# Reading a Nanobody Interface on a HEAT Repeat Protein

A single tryptophan stands out in this binding site, the only aromatic residue on a surface rich in alanine and aspartate. The surface is formed by helices and loops of the target, a HEAT repeat-containing protein from Micrococcaceae, possibly represented here by just one domain. The binder is a nanobody of 112 residues. Every structure below, and every gain, loss or tie, is a computational estimate rather than a measurement.

Target sequence: MESAVRRYGADEVVDWAAGLLAGADPDDAGPDDAGLDGAGKNGVRDIRLLGGSPGWHAYWFRVWGARALLYVWDTTAAPAVVAGLSDDHWRVREMCAKVCRLRDLPEAADELVKLMADGTERVRIAAAKAIGDTCEADAAGPLLAGEFGSLREAAAAAQALDRMEQRLDRRLR

Starting binder sequence: EVQLVESGGGLVQAGGSLRLSCVASGITDDLDYMAWYRQPPGNERDWVATIVVRSTFYADSVKGRFTVSRDNAKNTLYLQMNSLEPEDTATYYCWDVVRRIWGQGTLVTVSS

Predicted structure:
Amino acid sequence: MESAVRRYGADEVVDWAAGLLAGADPDDAGPDDAGLDGAGKNGVRDIRLLGGSPGWHAYWFRVWGARALLYVWDTTAAPAVVAGLSDDHWRVREMCAKVCRLRDLPEAADELVKLMADGTERVRIAAAKAIGDTCEADAAGPLLAGEFGSLREAAAAAQALDRMEQRLDRRLR
Amino acid sequence: EVQLVESGGGLVQAGGSLRLSCVASGITDDLDYMAWYRQPPGNERDWVATIVVRSTFYADSVKGRFTVSRDNAKNTLYLQMNSLEPEDTATYYCWDVVRRIWGQGTLVTVSS
């Protein structure tokens, strides 16, 4: 990530990451072979600069776009991250929940609450952590409801409530 | 209620040009996260082009021939298609990334 930002600037890397998350698929464009040996103008499109690999399924490029937003950020990316909470692939939803947590996106609260009923355990855990760290008390319902699919999820929900109570200076239980 | 309506499709000879429009109704904000996809007959929907805030991105198969643009005052997304080839034949859809809404589609047929 740092080399991509130094090479091309943070704004360009943010737009690229958000574009990948939004479905701009570099594999349909083919490998970018320009700029590896010098000052190639298409180097921002080399997925290896974002820690990815060419030739993978399209959803991996959305995952890597979202992951890049853990390291480079501008608020103009927030709409793509929130939309990614509804992505068809669970790995994209999980990564977007992690970005919501790190970047403290209050506009994601309704979508994060929906993710507490997600079919995938890792998505439910990521959502619980994001709710605990970033949401208001009215989002606590799914953490309180108590019907969790695993001990790991139940522990994450309990820890999220603890963090939420501490952050809000408020008793929820 | 948000709707996307594409227009501008039709029959065109190989080497020709078309300009597609996608009008977004029911919204007042900018079109910072919009895309074009296409579905060739009997095939899956393929990504064509995306606008993200300050940047545009294109599938390799259309680079240099297609240009995506927008007019926020008219709530309209455009796709200028030049040097059309028979393999560009498809139903073209616009996609609002943020709202996760598809348009109805507009058919483009490129004959040899």

Residues are numbered sequentially along each chain, not by an antibody scheme. At the start, the binder's CDR2 loop lies against the target around Asp15 and Trp16. Binder Tyr33, in CDR1, rests on target Ala18, Pro79 and Ala80, while CDR3 reaches target Ala22, Pro79 and Ser86. Each candidate is made from the best design so far, called the incumbent, and is compared with it.

## 1. Candidate S55Q

In the modelled complex, the S55Q variant binds less favorably than the incumbent. Binder Ser55, in CDR2, lies against target Asp15 and hydrogen-bonds to it. Glutamine still touches Asp15 and extends to target Pro31, but the hydrogen bond disappears. Binder Tyr33, Val52 and Val53 also lose their respective contacts with target Ala18, Asp15 and Thr76, which suggests that the longer side chain disturbs the seating of its neighbors. Ser55 stays.

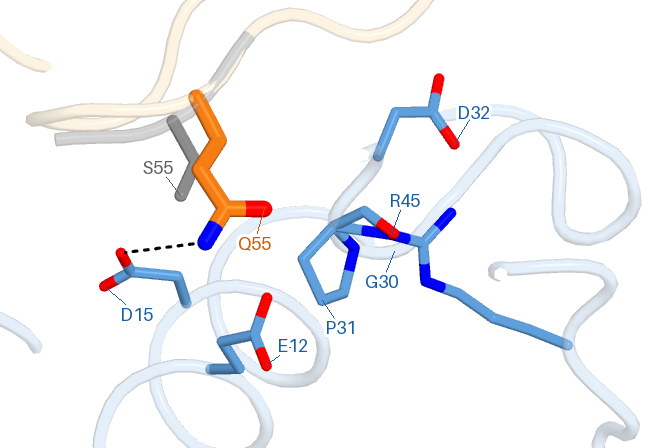
S55Q near target Asp15 and Pro31, with the old side chain gray, the new one orange and target residues blue. In every panel, a dashed line is a polar contact in that particular model; some don't hold up in repeat predictions, and the text doesn't count them.

## 2. Candidate F57E

The predicted effect of F57E on affinity is strongly detrimental. Binder Phe57, also in CDR2, rests against target Trp16 and Ala24. With glutamate, no reliable bound arrangement emerges, so there are no new contacts to read. Removing a large nonpolar ring and bringing a negative charge to an acidic surface could both contribute. The edit is dropped.

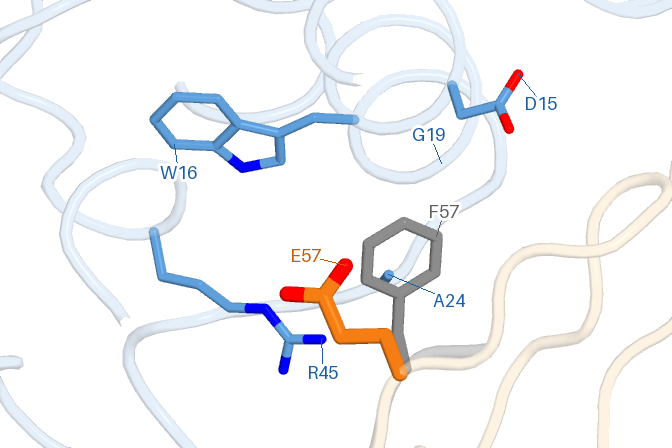
F57E overlaid on the incumbent's pose, near target Asp15, Trp16 and Ala24.

## 3. Candidate V97Y

The binder is changed by V97Y, and the expected result is enhanced binding. Valine at this CDR3 position touches only target Ala22. Tyrosine keeps that contact, spreads across target Ala80 and Ala83, and hydrogen-bonds to the backbone of Ala80 and Gly84. Alanine and glycine leave the main chain accessible, which probably suits a flat ring with a polar tip.

Elsewhere, binder Arg54 gains a salt bridge with target Asp74, and binder Ser55 adds a backbone hydrogen bond to target Asp15. A few contacts lapse, including the salt bridge from binder Arg100 to target Asp88. This candidate becomes the incumbent.

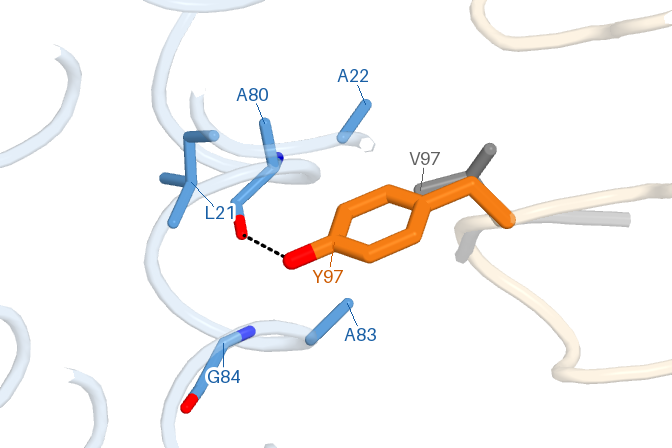
V97Y among target Ala22, Ala80, Ala83 and Gly84.

## 4. Candidate F57I

In the F57I variant, the computed association with the target is far weaker than in the incumbent. Binder Phe57 now lies against target Asp15 and Trp16, and replacing it with isoleucine leaves the complex without a dependable pose. Since isoleucine is uncharged and hydrophobic, charge alone is unlikely to explain the glutamate result. The shared loss is the broad aromatic face, and Phe57 is retained.

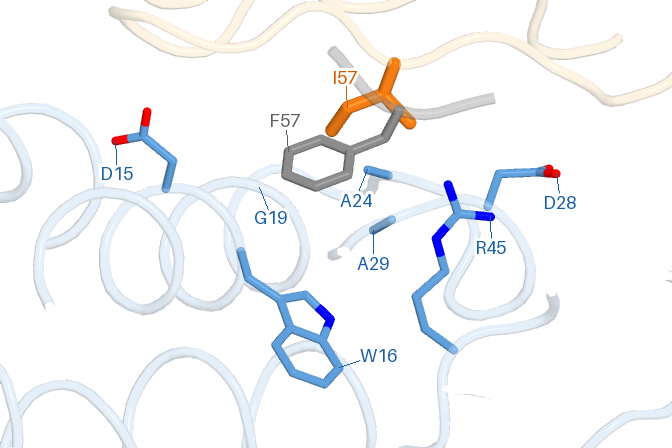
F57I with target Asp15, Trp16, Gly19 and Ala24.

## 5. Candidate S55F

S55F amounts to a large predicted setback. Binder Ser55 fits closely against target Asp15, with hydrogen bonds that include one through the backbone. The phenylalanine variant cannot be placed on the target with confidence. Both glutamine and phenylalanine are larger than serine, so crowding is a reasonable inference. The incumbent stands.

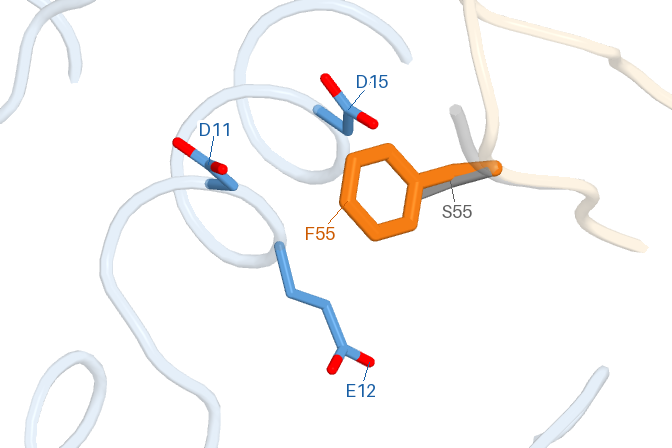
S55F overlaid on the incumbent's pose, beside target Asp11, Glu12 and Asp15.

## 6. Candidate Y33N

Y33N would seem to leave predicted affinity much lower. Binder Tyr33 covers target Ala18 and Ala80 and hydrogen-bonds to the backbone of target Thr76. Asparagine only grazes the two alanines and makes no such bond. Binder Tyr97 picks up a contact with target Leu21 but loses its hydrogen bond to Ala80. Asparagine can form hydrogen bonds, but it apparently lacks the reach and surface area needed here. Tyr33 stays.

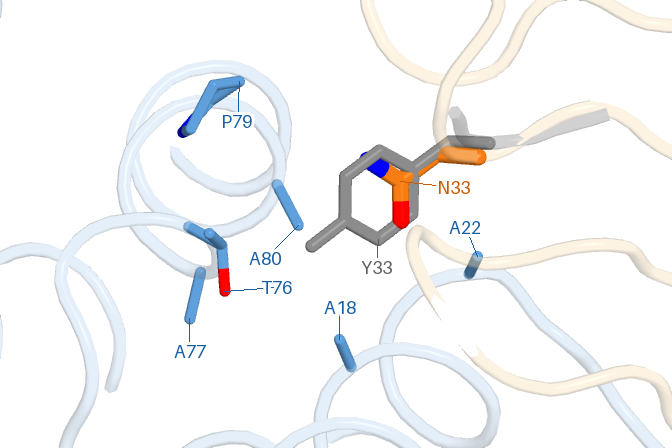
Y33N near target Ala18, Thr76, Pro79 and Ala80.

## 7. Candidate D32T/R100K

When modelled with the target, the D32T/R100K variant binds more favorably than the incumbent. Binder position 32, in CDR1, makes no persistent target contact as either aspartate or threonine. In CDR3, Arg100 hydrogen-bonds to the backbone of target Ala83 and leans on Ser86. Lysine keeps the hydrogen bond and leans on Ala83 instead.

This small rearrangement does not clearly explain the gain. Removing a negative charge may help near an acidic target, but neither edit is tested alone, so neither can take the credit. Both are carried forward.

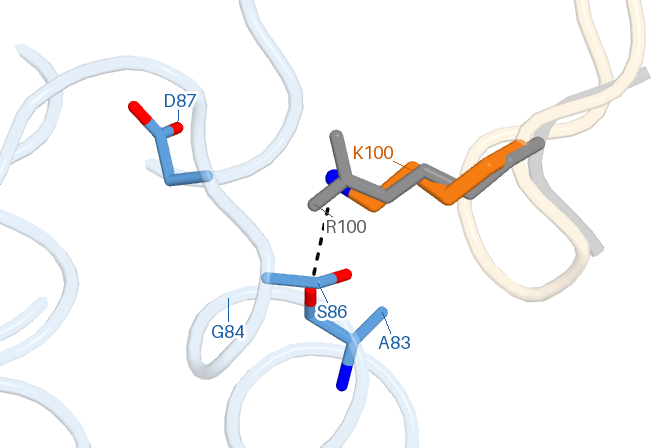
The R100K edit beside target Ala83, Gly84 and Ser86.

## 8. Candidate R54F/Y97S

For R54F/Y97S, the computed effect on affinity is severely detrimental. Binder Arg54, in CDR2, forms salt bridges with target Asp15 and Asp74, touches Asp11, and makes hydrogen bonds to Asp15 and Thr76. Binder Tyr97 covers the target's alanine patch. Phenylalanine offers no charge to the aspartates, serine offers no ring to the alanines, and the variant has no trustworthy pose. Either change could be responsible, or both, and neither is kept.

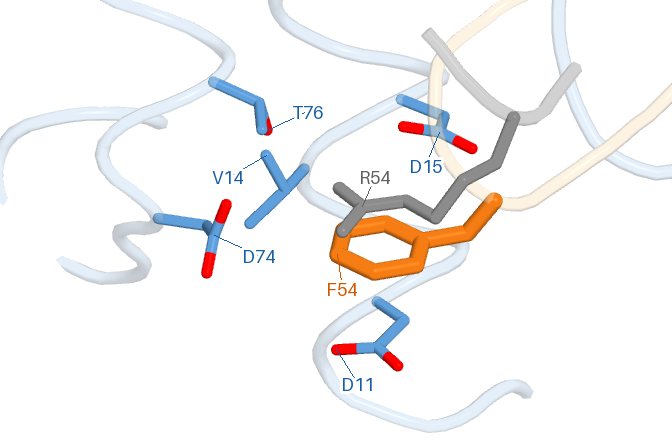
The R54F edit among target Asp11, Asp15, Asp74 and Thr76.

## 9. Candidate R54K

The binder now receives R54K alone, and major impairment of binding is predicted. Lysine preserves the positive charge, yet no convincing complex is found. Arginine's flat guanidinium group can donate hydrogen bonds in several directions, plausibly letting it engage target Asp15, Asp74 and Thr76 together. Lysine's single amino group may be unable to span them. The same substitution is accommodated at binder position 100, so how conservative an edit is depends on its surroundings. Arg54 remains.

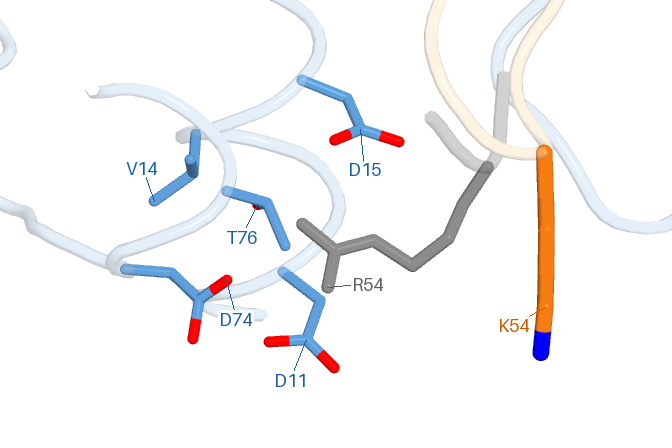
R54K overlaid on the incumbent's pose, near target Asp11, Asp15, Asp74 and Thr76.

## 10. Candidate V53L

With V53L, the hold on the target is expected to be much weaker than the incumbent's. Binder Val53, in CDR2, touches target Thr76. Leucine reaches both Thr76 and Asp15, but the binder shifts on the target. The longer side chain may push the loop out of position, so an additional contact need not mean a better fit. The edit is discarded.

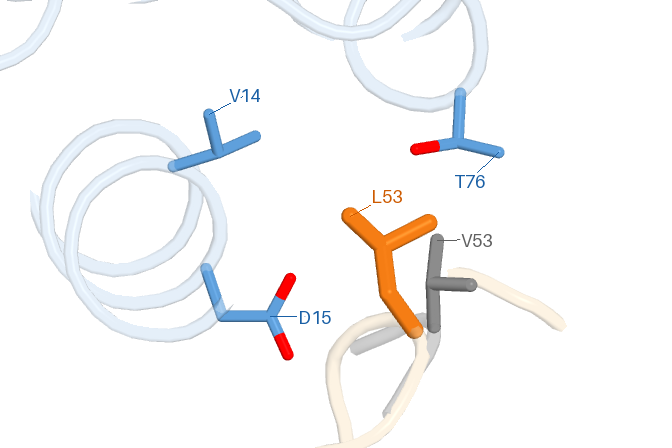
V53L next to target Val14, Asp15 and Thr76.

## 11. Candidate V53P

V53P comes out as a predicted improvement. Proline rests on target Thr76 just as valine does, and the gain in contacts appears next door, where binder Arg54 adds a salt bridge to target Asp11. Proline is compact and restricts the backbone, so it may hold the arginine in a useful orientation without the bulk of leucine. Binder Lys63, in the framework, also comes close to target Arg45, a pairing of like charges that does not cancel the benefit. This candidate becomes the incumbent.

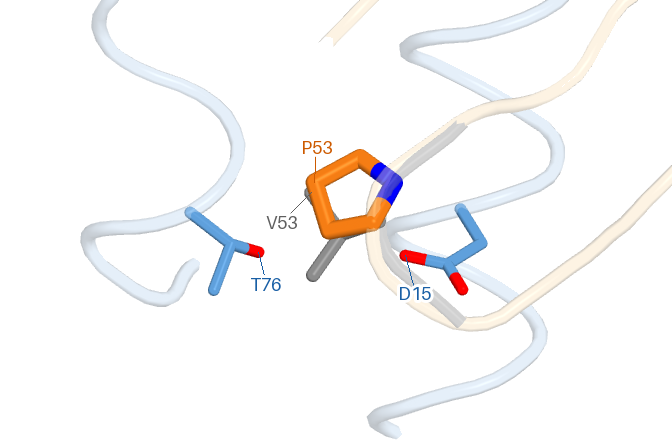
V53P beside target Asp15 and Thr76.

## 12. Candidate F57Y

F57Y appears to leave computed affinity about where it was. Binder Phe57 now contacts target Asp15, Trp16, Ala29 and Gly30. Tyrosine keeps the packing against all but Trp16, whose backbone it hydrogen-bonds to instead, and binder Thr50 gains a contact with target Ala24. Set beside glutamate and isoleucine, this suggests that the aromatic ring matters and the hydroxyl is optional. The incumbent keeps Phe57.

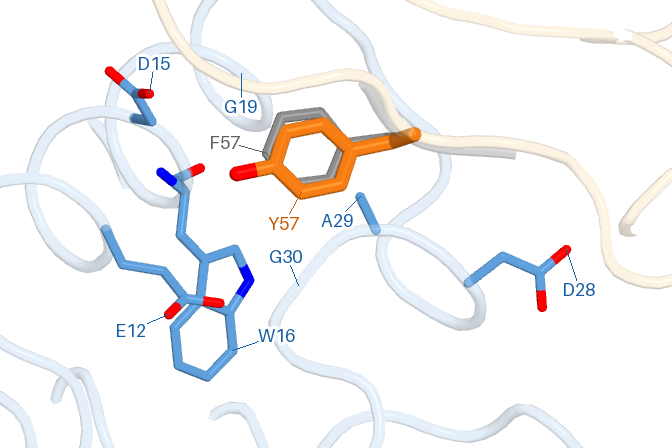
F57Y with target Asp15, Trp16, Ala29 and Gly30.

## 13. Candidate Y58W

In the predicted complex, the Y58W variant binds about as favorably as the incumbent. Binder Tyr58, in CDR2, only brushes target Asp28, and tryptophan does the same. A larger ring presumably adds little where there is almost no target surface to cover. The edit is not adopted.

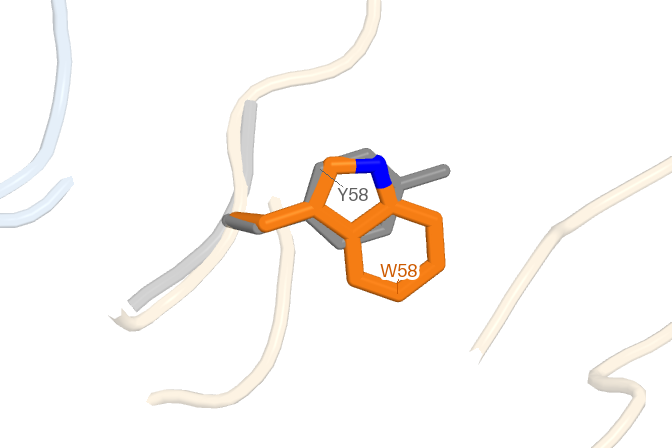
Y58W, with no target residue close enough to be drawn.

## 14. Candidate Y58H

No appreciable effect on affinity is expected from Y58H. Histidine, like the tyrosine it replaces, makes a glancing contact with target Asp28, and it adds an equally faint one with target Asp32. Three different rings perform alike here, consistent with a position at the edge of the interface. Tyr58 stays.

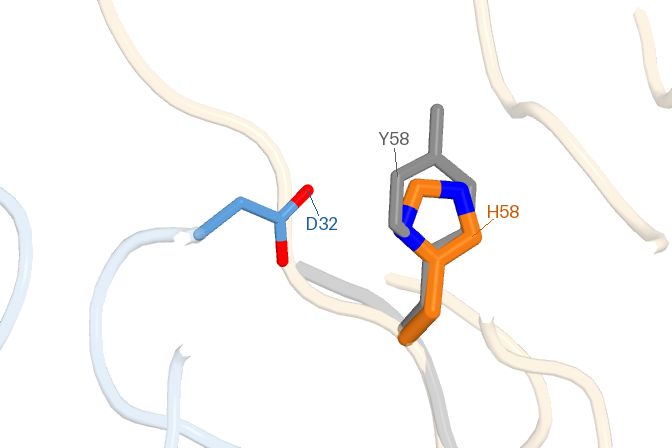
Y58H near target Asp32.

## 15. Candidate S55A

The binder is changed by S55A, with essentially no net effect on modelled binding. Alanine still sits against target Asp15 but makes neither of serine's hydrogen bonds. Binder Arg54 loses its backbone hydrogen bond to Asp15 and its bond to target Thr76, and binder Val52 loses touch with Asp15. In exchange, Arg54 packs against target Asp74 and binder Phe57 against target Gly19.

Because alanine is tolerated while glutamine and phenylalanine are not, small size seems more important here than hydrogen bonding. The incumbent is unchanged.

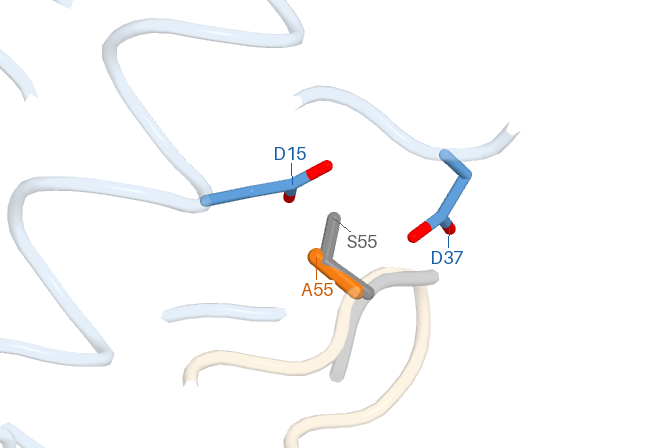
S55A with target Asp15 and Asp37.

## The resulting design and what the target favors

The best design is candidate 11, which carries D32T/V53P/V97Y/R100K. It is predicted to bind far better than the starting nanobody, and its interface is modelled with confidence.

Final binder sequence: EVQLVESGGGLVQAGGSLRLSCVASGITDDLTYMAWYRQPPGNERDWVATIVPRSTFYADSVKGRFTVSRDNAKNTLYLQMNSLEPEDTATYYCWDYVRKIWGQGTLVTVSS

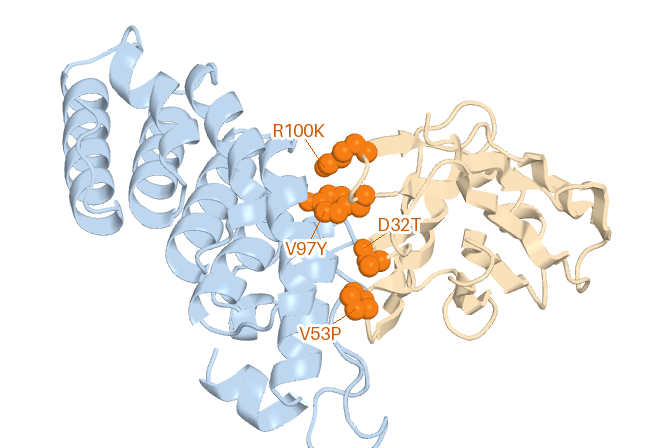
The whole final complex, with the target pale blue, the binder pale orange and side chains that differ from the start shown as orange spheres.

The predictions favor arginine at binder position 54, where it pairs with target Asp11, Asp15 and Asp74. They favor compact residues on either side: proline at 53, and serine or alanine at 55. Binder position 57 calls for phenylalanine or tyrosine beside target Trp16. Tyrosines at binder positions 33 and 97 suit the alanine-rich helices, covering small side chains while hydrogen-bonding to the target's backbone. Thr32 and Lys100 in the binder are supported only as a pair, and position 58 accepts each ring tried.

The changes the predictions discourage are added bulk at binder positions 53 and 55, loss of the ring at 33 or 57, and replacement of Arg54, even by lysine.